At the centre of this site stands an acidic residue, an aspartate on a strand, with two more aspartates close by. The target is a nucleotidyltransferase family protein from Desulfonatronovibrio magnus, and in this family such aspartates typically hold the catalytic metal ions. Structures and outcomes alike are computed here, not measured: a model generated each interface, and the effect on binding was predicted by scoring it.

Target sequence: MEREHLLTVLREQKPYLRTRFNINKIGLFGSHAKGLADDSSDIDVVVELNSPLGFKFMELCEYLEDVLGGKVDVLTSDGVKQIRLPEIADSIEKETTYV

Starting binder, a 78-residue minibinder: QRRRLLRRALRRLRRFLRRIRRSPGDQRIIHKVINFLAVLADPSPAEFIRIRRAEDDVEALERILEEFIEQVEPELRR

The central aspartate is the target's Asp73, and its neighbours are Asp42 and Asp44. To one side lies a greasy surface made by Phe55, Phe57 and Met58, edged by the acids Glu59, Glu62 and Glu65. To the other side are Leu75 and Thr76, then a stretch running from Gln82 through Ile83, Arg84 and Leu85 to Ile88. In the starting model the binder lays three helices over this ground. Helix 1 is rich in arginine, helix 2 mixes greasy and polar side chains, and helix 3 meets the stretch around Arg84.

## Trial 1: position 6

The edit put valine in place of Leu6, on the binder's helix 1, where the leucine rested against the target's Phe55. Predicted affinity was essentially unchanged, and the running best stayed as it was. The valine still touched Phe55. Both side chains are greasy and differ little in size, which probably explains why the exchange mattered so little.

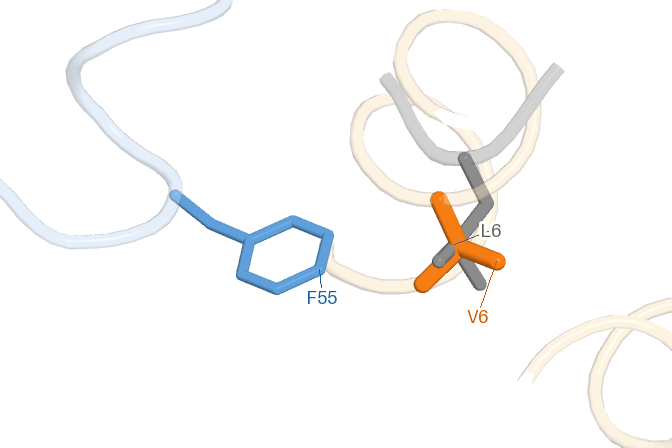
Valine in place of the binder's Leu6, beside the target's Phe55. Dashes in these pictures mark polar contacts in a single prediction; the text goes by what most predictions agree on, which may be fewer bonds.

## Trial 2: position 36

Methionine took the place of Phe36, a helix 2 residue that covered the target's Phe57 and Met58. In silico, the edited binder performed about as well as the running best, which was kept. Met36 held on to both neighbours. Around it, some polar contacts of helix 1 were lost while helix 3 gained a few. The likely reason for the level result is that one large greasy side chain replaced another.

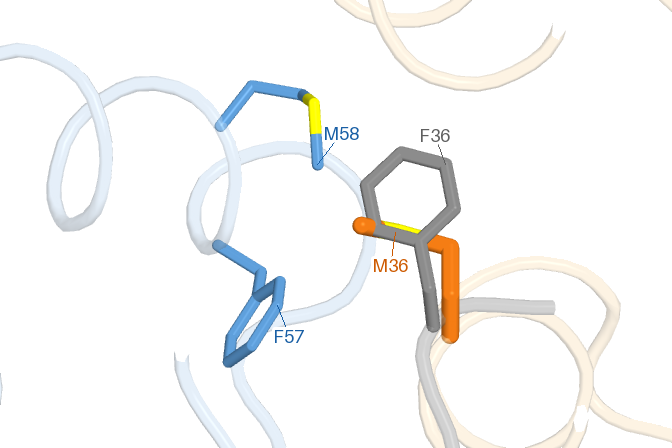
Methionine in place of the binder's Phe36, with the target's Phe57 and Met58.

## Trial 3: position 12

Arg12, on helix 1, did several jobs at once: it lay along the target's Met58 and Cys61, paired its charge with Glu65, and hydrogen-bonded to the backbone of Val72. The edit was valine in place of Arg12. The modelled interaction became neither clearly stronger nor clearly weaker, so the running best was not replaced. Val12 kept only a marginal touch on Met58, while the binder's Arg8 gained contacts with Met58 and Glu62. The contacts alone do not explain how so much could be given up at so little predicted cost.

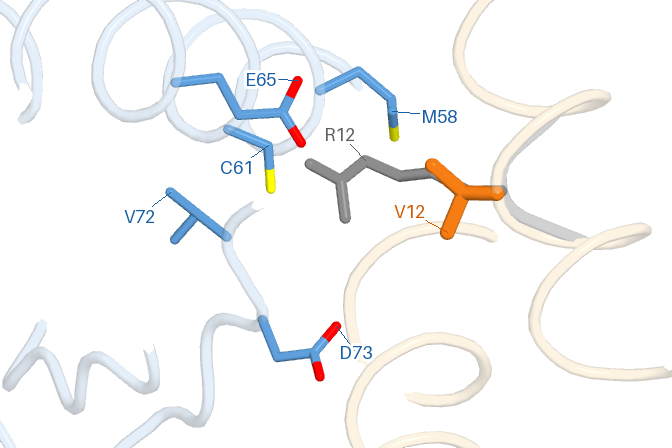
Valine in place of the binder's Arg12, near the target's Met58, Cys61, Glu65, Val72 and Asp73.

## Trial 4: position 32

Next came serine in place of Lys32. From helix 2, this lysine formed salt bridges with the target's Asp44 and Asp73 and also lay against Asp73 and Leu75. The edit was predicted to impair binding severely, and the running best stood. Ser32 still touched Asp73, but both salt bridges were gone. Serine is short and uncharged, so it probably left these two acids without the positive partner they had before.

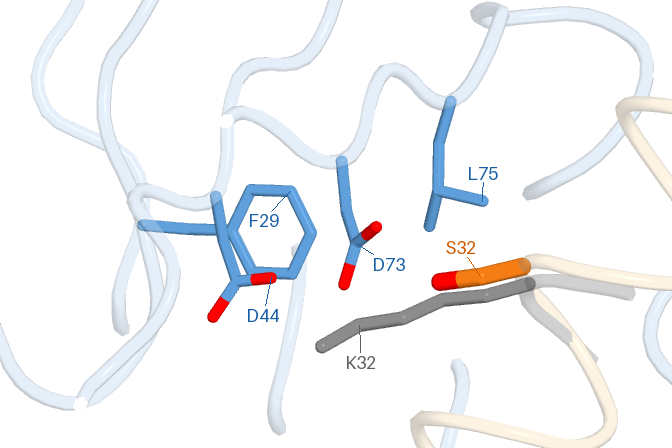
Serine in place of the binder's Lys32, with the target's Phe29, Asp44, Asp73 and Leu75.

## Trial 5: position 15

Arg15, on helix 1, formed a salt bridge with the target's Asp42 and lay against Lys71, a residue of its own charge. The edit was tryptophan in place of Arg15. Predicted affinity was much lower, and the design was not carried forward. Trp15 lay against Asp42 but could not pair with its charge. Nearby, the binder's Arg12 turned to Asp73 and gave up its contacts with Met58 and Cys61. Losing the positive charge opposite Asp42 is a likely part of the damage.

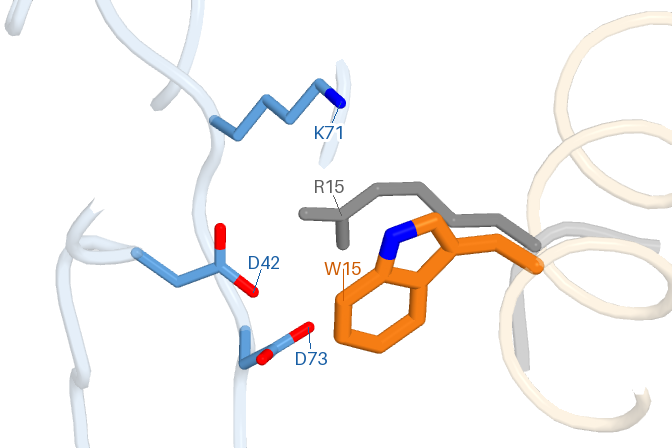
Tryptophan in place of the binder's Arg15, near the target's Asp42, Lys71 and Asp73.

## Trial 6: position 55

On helix 3, Glu55 lay against the target's Arg84 and hydrogen-bonded to its backbone. The edit put methionine in place of Glu55. The new version underperformed the running best in silico, by a plain margin, and was set aside. Met55 still covered Arg84, but the hydrogen bond had gone, and a few contacts made by helices 1 and 2 disappeared as well. Methionine carries no charge and is a poor hydrogen-bonding partner, which probably makes it a weaker match for an arginine.

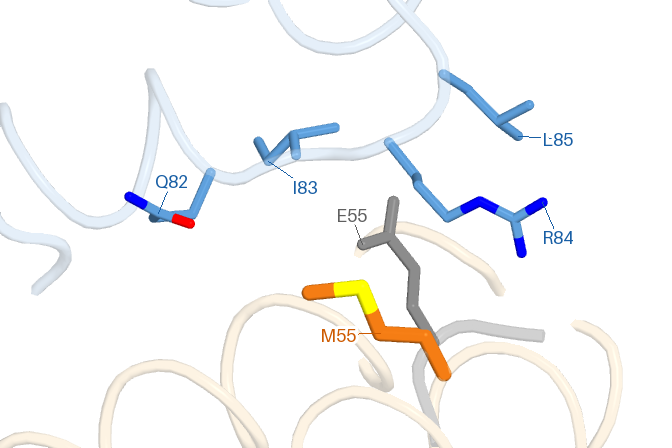
Methionine in place of the binder's Glu55, with the target's Gln82, Ile83, Arg84 and Leu85.

## Trial 7: position 15 again

The running best still had Arg15, with its salt bridge to the target's Asp42 and its contact with Lys71. This time the edit was threonine in place of Arg15. The modelled interaction got plainly weaker, and the arginine was retained. Thr15 made no lasting contact with the target. Threonine is smaller than arginine and uncharged, so Asp42 again lost its partner at this position, the one loss shared with the tryptophan edit.

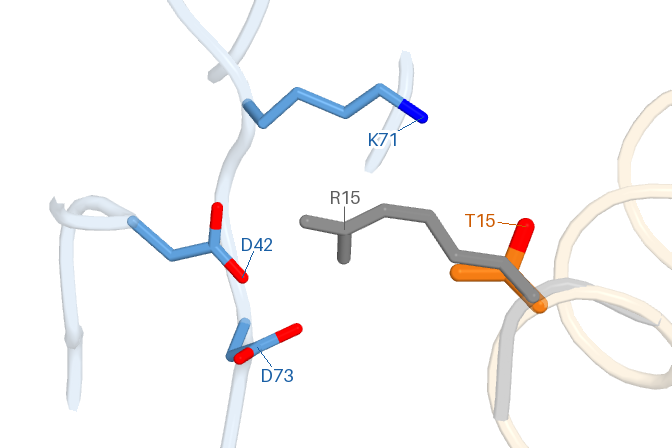
Threonine in place of the binder's Arg15, near the target's Asp42, Lys71 and Asp73.

## Trial 8: position 17

Leu17 sits on helix 1 but had no steady contact with the target. The edit was alanine in place of Leu17. Predicted binding held level, and the running best was kept. Ala17 made no target contact either, though a hydrogen bond between the binder's Gln1 and the target's Glu59 was lost. With nothing touching the target at this position before or after, a small effect is unsurprising.

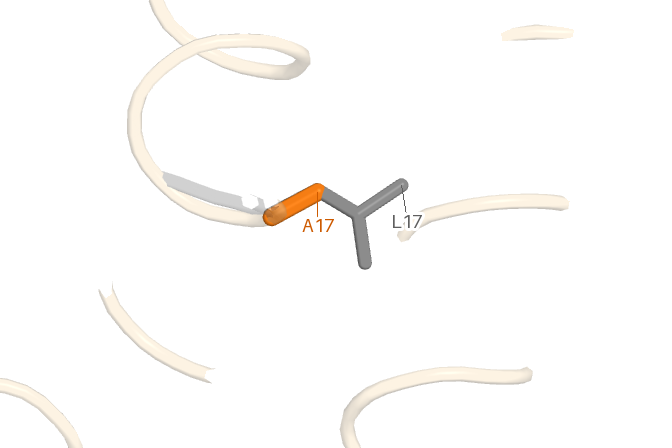
Alanine in place of the binder's Leu17, with no target residue close enough to be drawn.

## Trial 9: position 40

Valine replaced Leu40, a helix 2 residue resting on the target's Phe55 and Met58. No real difference in predicted affinity emerged, and the leucine stayed in the running best. Val40 touched Phe57 instead of the two earlier neighbours. The surface here is greasy on several sides, so a somewhat smaller greasy side chain could probably still find a suitable partner.

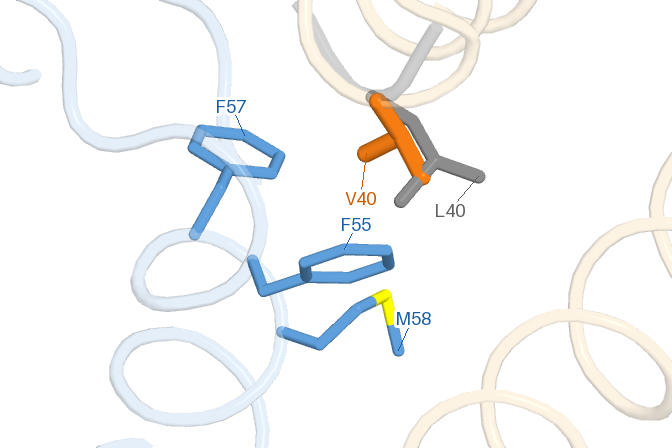
Valine in place of the binder's Leu40, among the target's Phe55, Phe57 and Met58.

## Trial 10: position 35

Asn35, on helix 2, lay against the target's Leu75 and hydrogen-bonded to Thr76, both to its side chain and to its backbone. The edit was aspartate in place of Asn35. It was predicted to improve binding, and the aspartate was carried forward into a new running best. Asp35 kept both hydrogen bonds and the contact with Leu75, while also touching Thr76 and Gly79. The two side chains are nearly the same size and both are polar, so the hydrogen bonding could plausibly survive. The broader contact may have helped, although a few contacts elsewhere were lost.

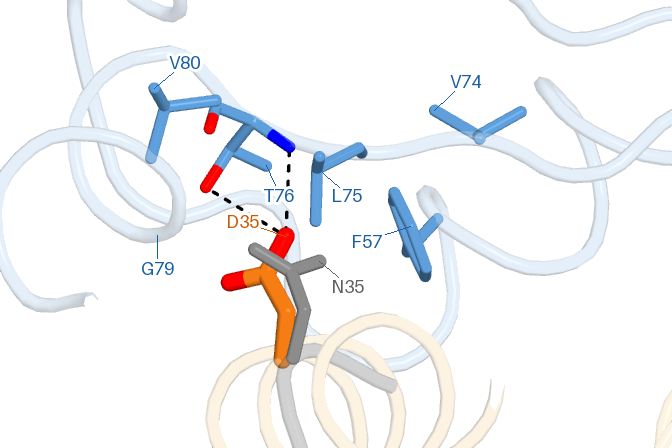
Aspartate in place of the binder's Asn35, with the target's Phe57, Val74, Leu75, Thr76, Gly79 and Val80.

## Trial 11: position 35 again

The new Asp35 now touched the target's Leu75, Thr76 and Gly79 and held two hydrogen bonds to Thr76. The edit was leucine in place of Asp35. Predicted affinity was lower, and the aspartate remained. Leu35 covered Leu75, Gly79 and Val80, but neither hydrogen bond to Thr76 was left. A greasy side chain cannot replace those bonds, and that probably outweighed the contact it gained with Val80.

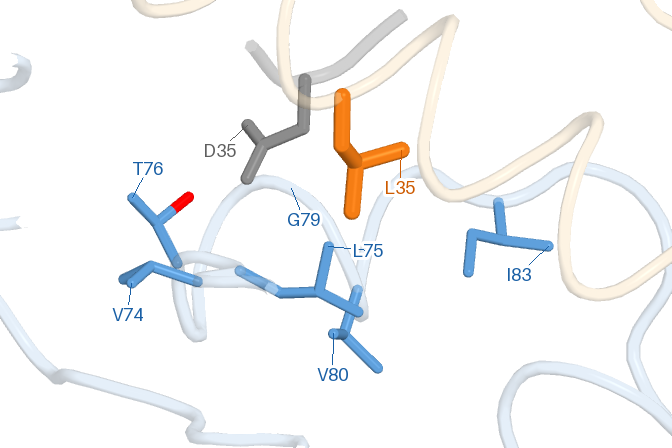
Leucine in place of the binder's Asp35, with the target's Val74, Leu75, Thr76, Gly79, Val80 and Ile83.

## Trial 12: position 6 again

Leu6 still rested on the target's Phe55 when isoleucine was tried in place of Leu6. The predicted effect was negligible, and the running best did not change. Ile6 only grazed Phe55. As with valine, a greasy side chain gave way to another of similar character, and this position seems tolerant of such exchanges.

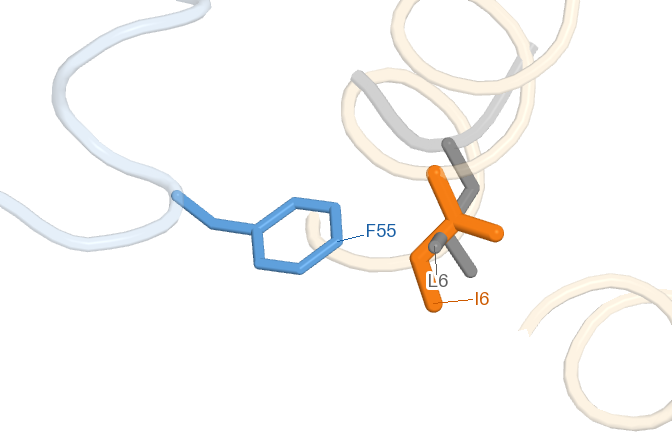
Isoleucine in place of the binder's Leu6, beside the target's Phe55.

## Trial 13: position 19

Near the end of helix 1, Arg19 formed salt bridges with two of the target's acids, Asp42 and Asp73. The edit was glutamine in place of Arg19. It was predicted to impair binding to a plain degree, and the arginine was kept. Gln19 made only slight contact with Asp42. The binder's Arg12 and Arg15 both formed salt bridges with Asp73 in the new model, yet this did not restore the prediction. Glutamine is polar but uncharged, so it is probably a poor stand-in between two acids.

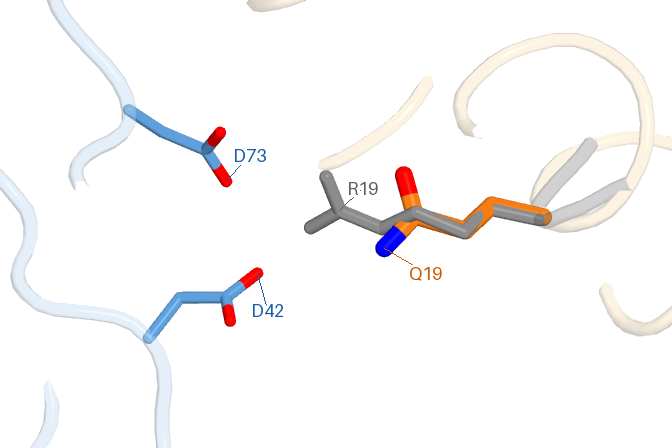
Glutamine in place of the binder's Arg19, near the target's Asp42 and Asp73.

## Trial 14: position 27

Gln27, on helix 2, lay against the target's Leu85 and Ile88. The edit was histidine in place of Gln27. In the predictions it matched the running best without surpassing it, so the glutamine stayed. His27 touched the same two residues. Those unchanged contacts fit the level result.

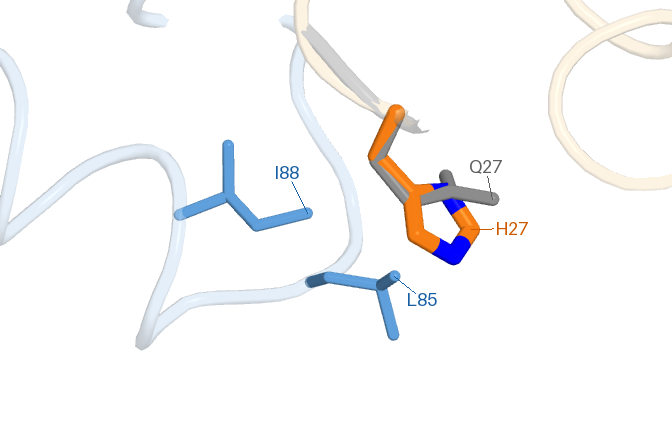
Histidine in place of the binder's Gln27, with the target's Leu85 and Ile88.

## Trial 15: position 29

Ile29 belongs to helix 2 but had no steady contact with the target. The edit was leucine in place of Ile29. This version outperformed the running best in silico, and the leucine was carried forward. Leu29 did not touch the target either. Elsewhere, the binder's Phe48 gained contact with Gln82, while Gln27 lost its contact with Leu85. These small shifts do not explain the predicted gain.

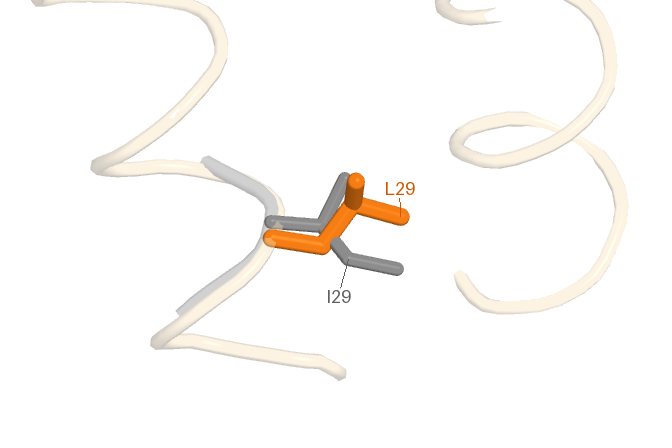
Leucine in place of the binder's Ile29, with no target residue close enough to be drawn.

## Trial 16: positions 32, 40 and 52

Three edits came together: aspartate in place of Lys32, arginine in place of Leu40, and glutamate in place of Arg52. Lys32 paired with the target's Asp44 and Asp73, Leu40 covered Phe55 and Met58, and Arg52, on helix 3, lay against Gln82 and hydrogen-bonded to its backbone. Predicted affinity fell by a large margin, and all three edits were dropped. The model placed the altered binder too uncertainly for any new contacts to be read. Putting a negative charge where a lysine had faced two acids is a likely source of trouble, but the trial cannot divide the loss among the edits.

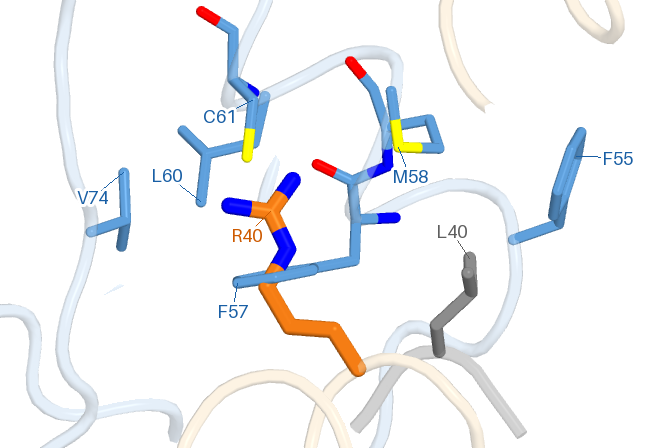
Arginine in place of the binder's Leu40, laid onto the earlier design's pose, near the target's Phe55, Phe57, Met58, Leu60, Cys61 and Val74.

## Trial 17: positions 8, 31 and 52

Again three edits were made at once: leucine in place of Arg8, alanine in place of His31, and histidine in place of Arg52. Arg8, on helix 1, touched the target's Glu62 and formed a salt bridge with it. His31, on helix 2, lay against Ile83 and Ile88, and Arg52 still held Gln82 and its backbone. Together the edits were predicted to strengthen binding, and all three were carried forward. Leu8 covered Met58 as well as Glu62, Ala31 kept Ile83 but not Ile88, and His52 stayed on Gln82 while its own backbone hydrogen-bonded to Arg84. A greasy side chain suits Met58, which may have contributed, but no single edit can be given the credit.

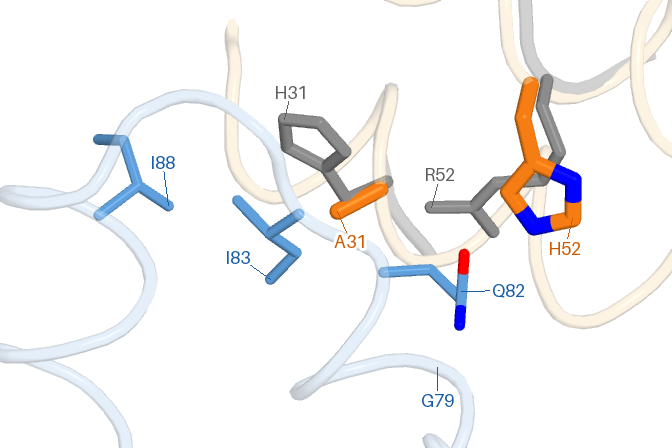
Histidine in place of the binder's Arg52 and alanine in place of His31, with the target's Gly79, Gln82, Ile83 and Ile88.

## The overall best

The design from this last trial was the overall best, with a predicted affinity far higher than that of the starting binder. It differs from the start at five positions: Leu8, Leu29, Ala31, Asp35 and His52.

Best binder: QRRRLLRLALRRLRRFLRRIRRSPGDQRLIAKVIDFLAVLADPSPAEFIRIHRAEDDVEALERILEEFIEQVEPELRR

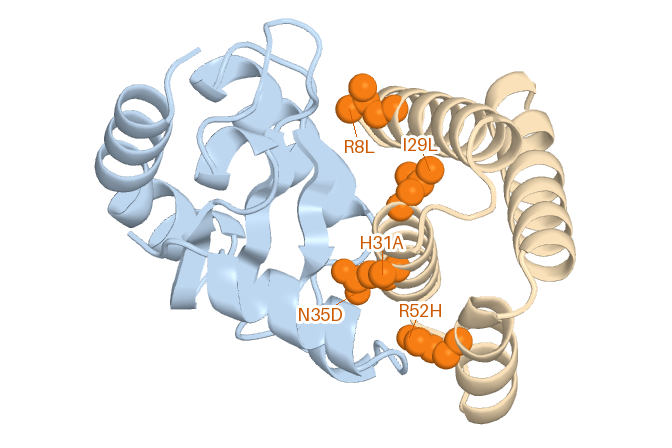
The whole complex, target in pale blue and binder in pale orange, with the side chains that differ from the start shown as orange spheres.

## What this target wants from a binder

The predictions favor positive charge facing the target's Asp42, Asp44 and Asp73. Binder positions 15, 19 and 32 carry that role, with arginine at the first two and lysine at the third. Every uncharged replacement tried alone at these positions weakened the modelled interaction. Not every arginine is equally needed, though, since valine at position 12 cost nothing clear.

Over Phe55, Phe57 and Met58, the predictions favor greasy side chains but are relaxed about which one. Positions 6, 36 and 40 all accepted a greasy substitute. Arginine at position 40 appeared only in a failed combination, so its own effect is unknown.

Beside Thr76, position 35 favors a small polar side chain that can hydrogen-bond, with aspartate predicted to be better than either asparagine or leucine. Near Arg84, position 55 favors glutamate over methionine.

Leucine at position 8, alanine at 31 and histidine at 52 are supported only as a set. Leucine at 29 is favored for reasons the contacts do not show.

What to avoid, on these predictions, is removing the positive charges that face the three aspartates, or trading the hydrogen bonds at Thr76 for greasy contact.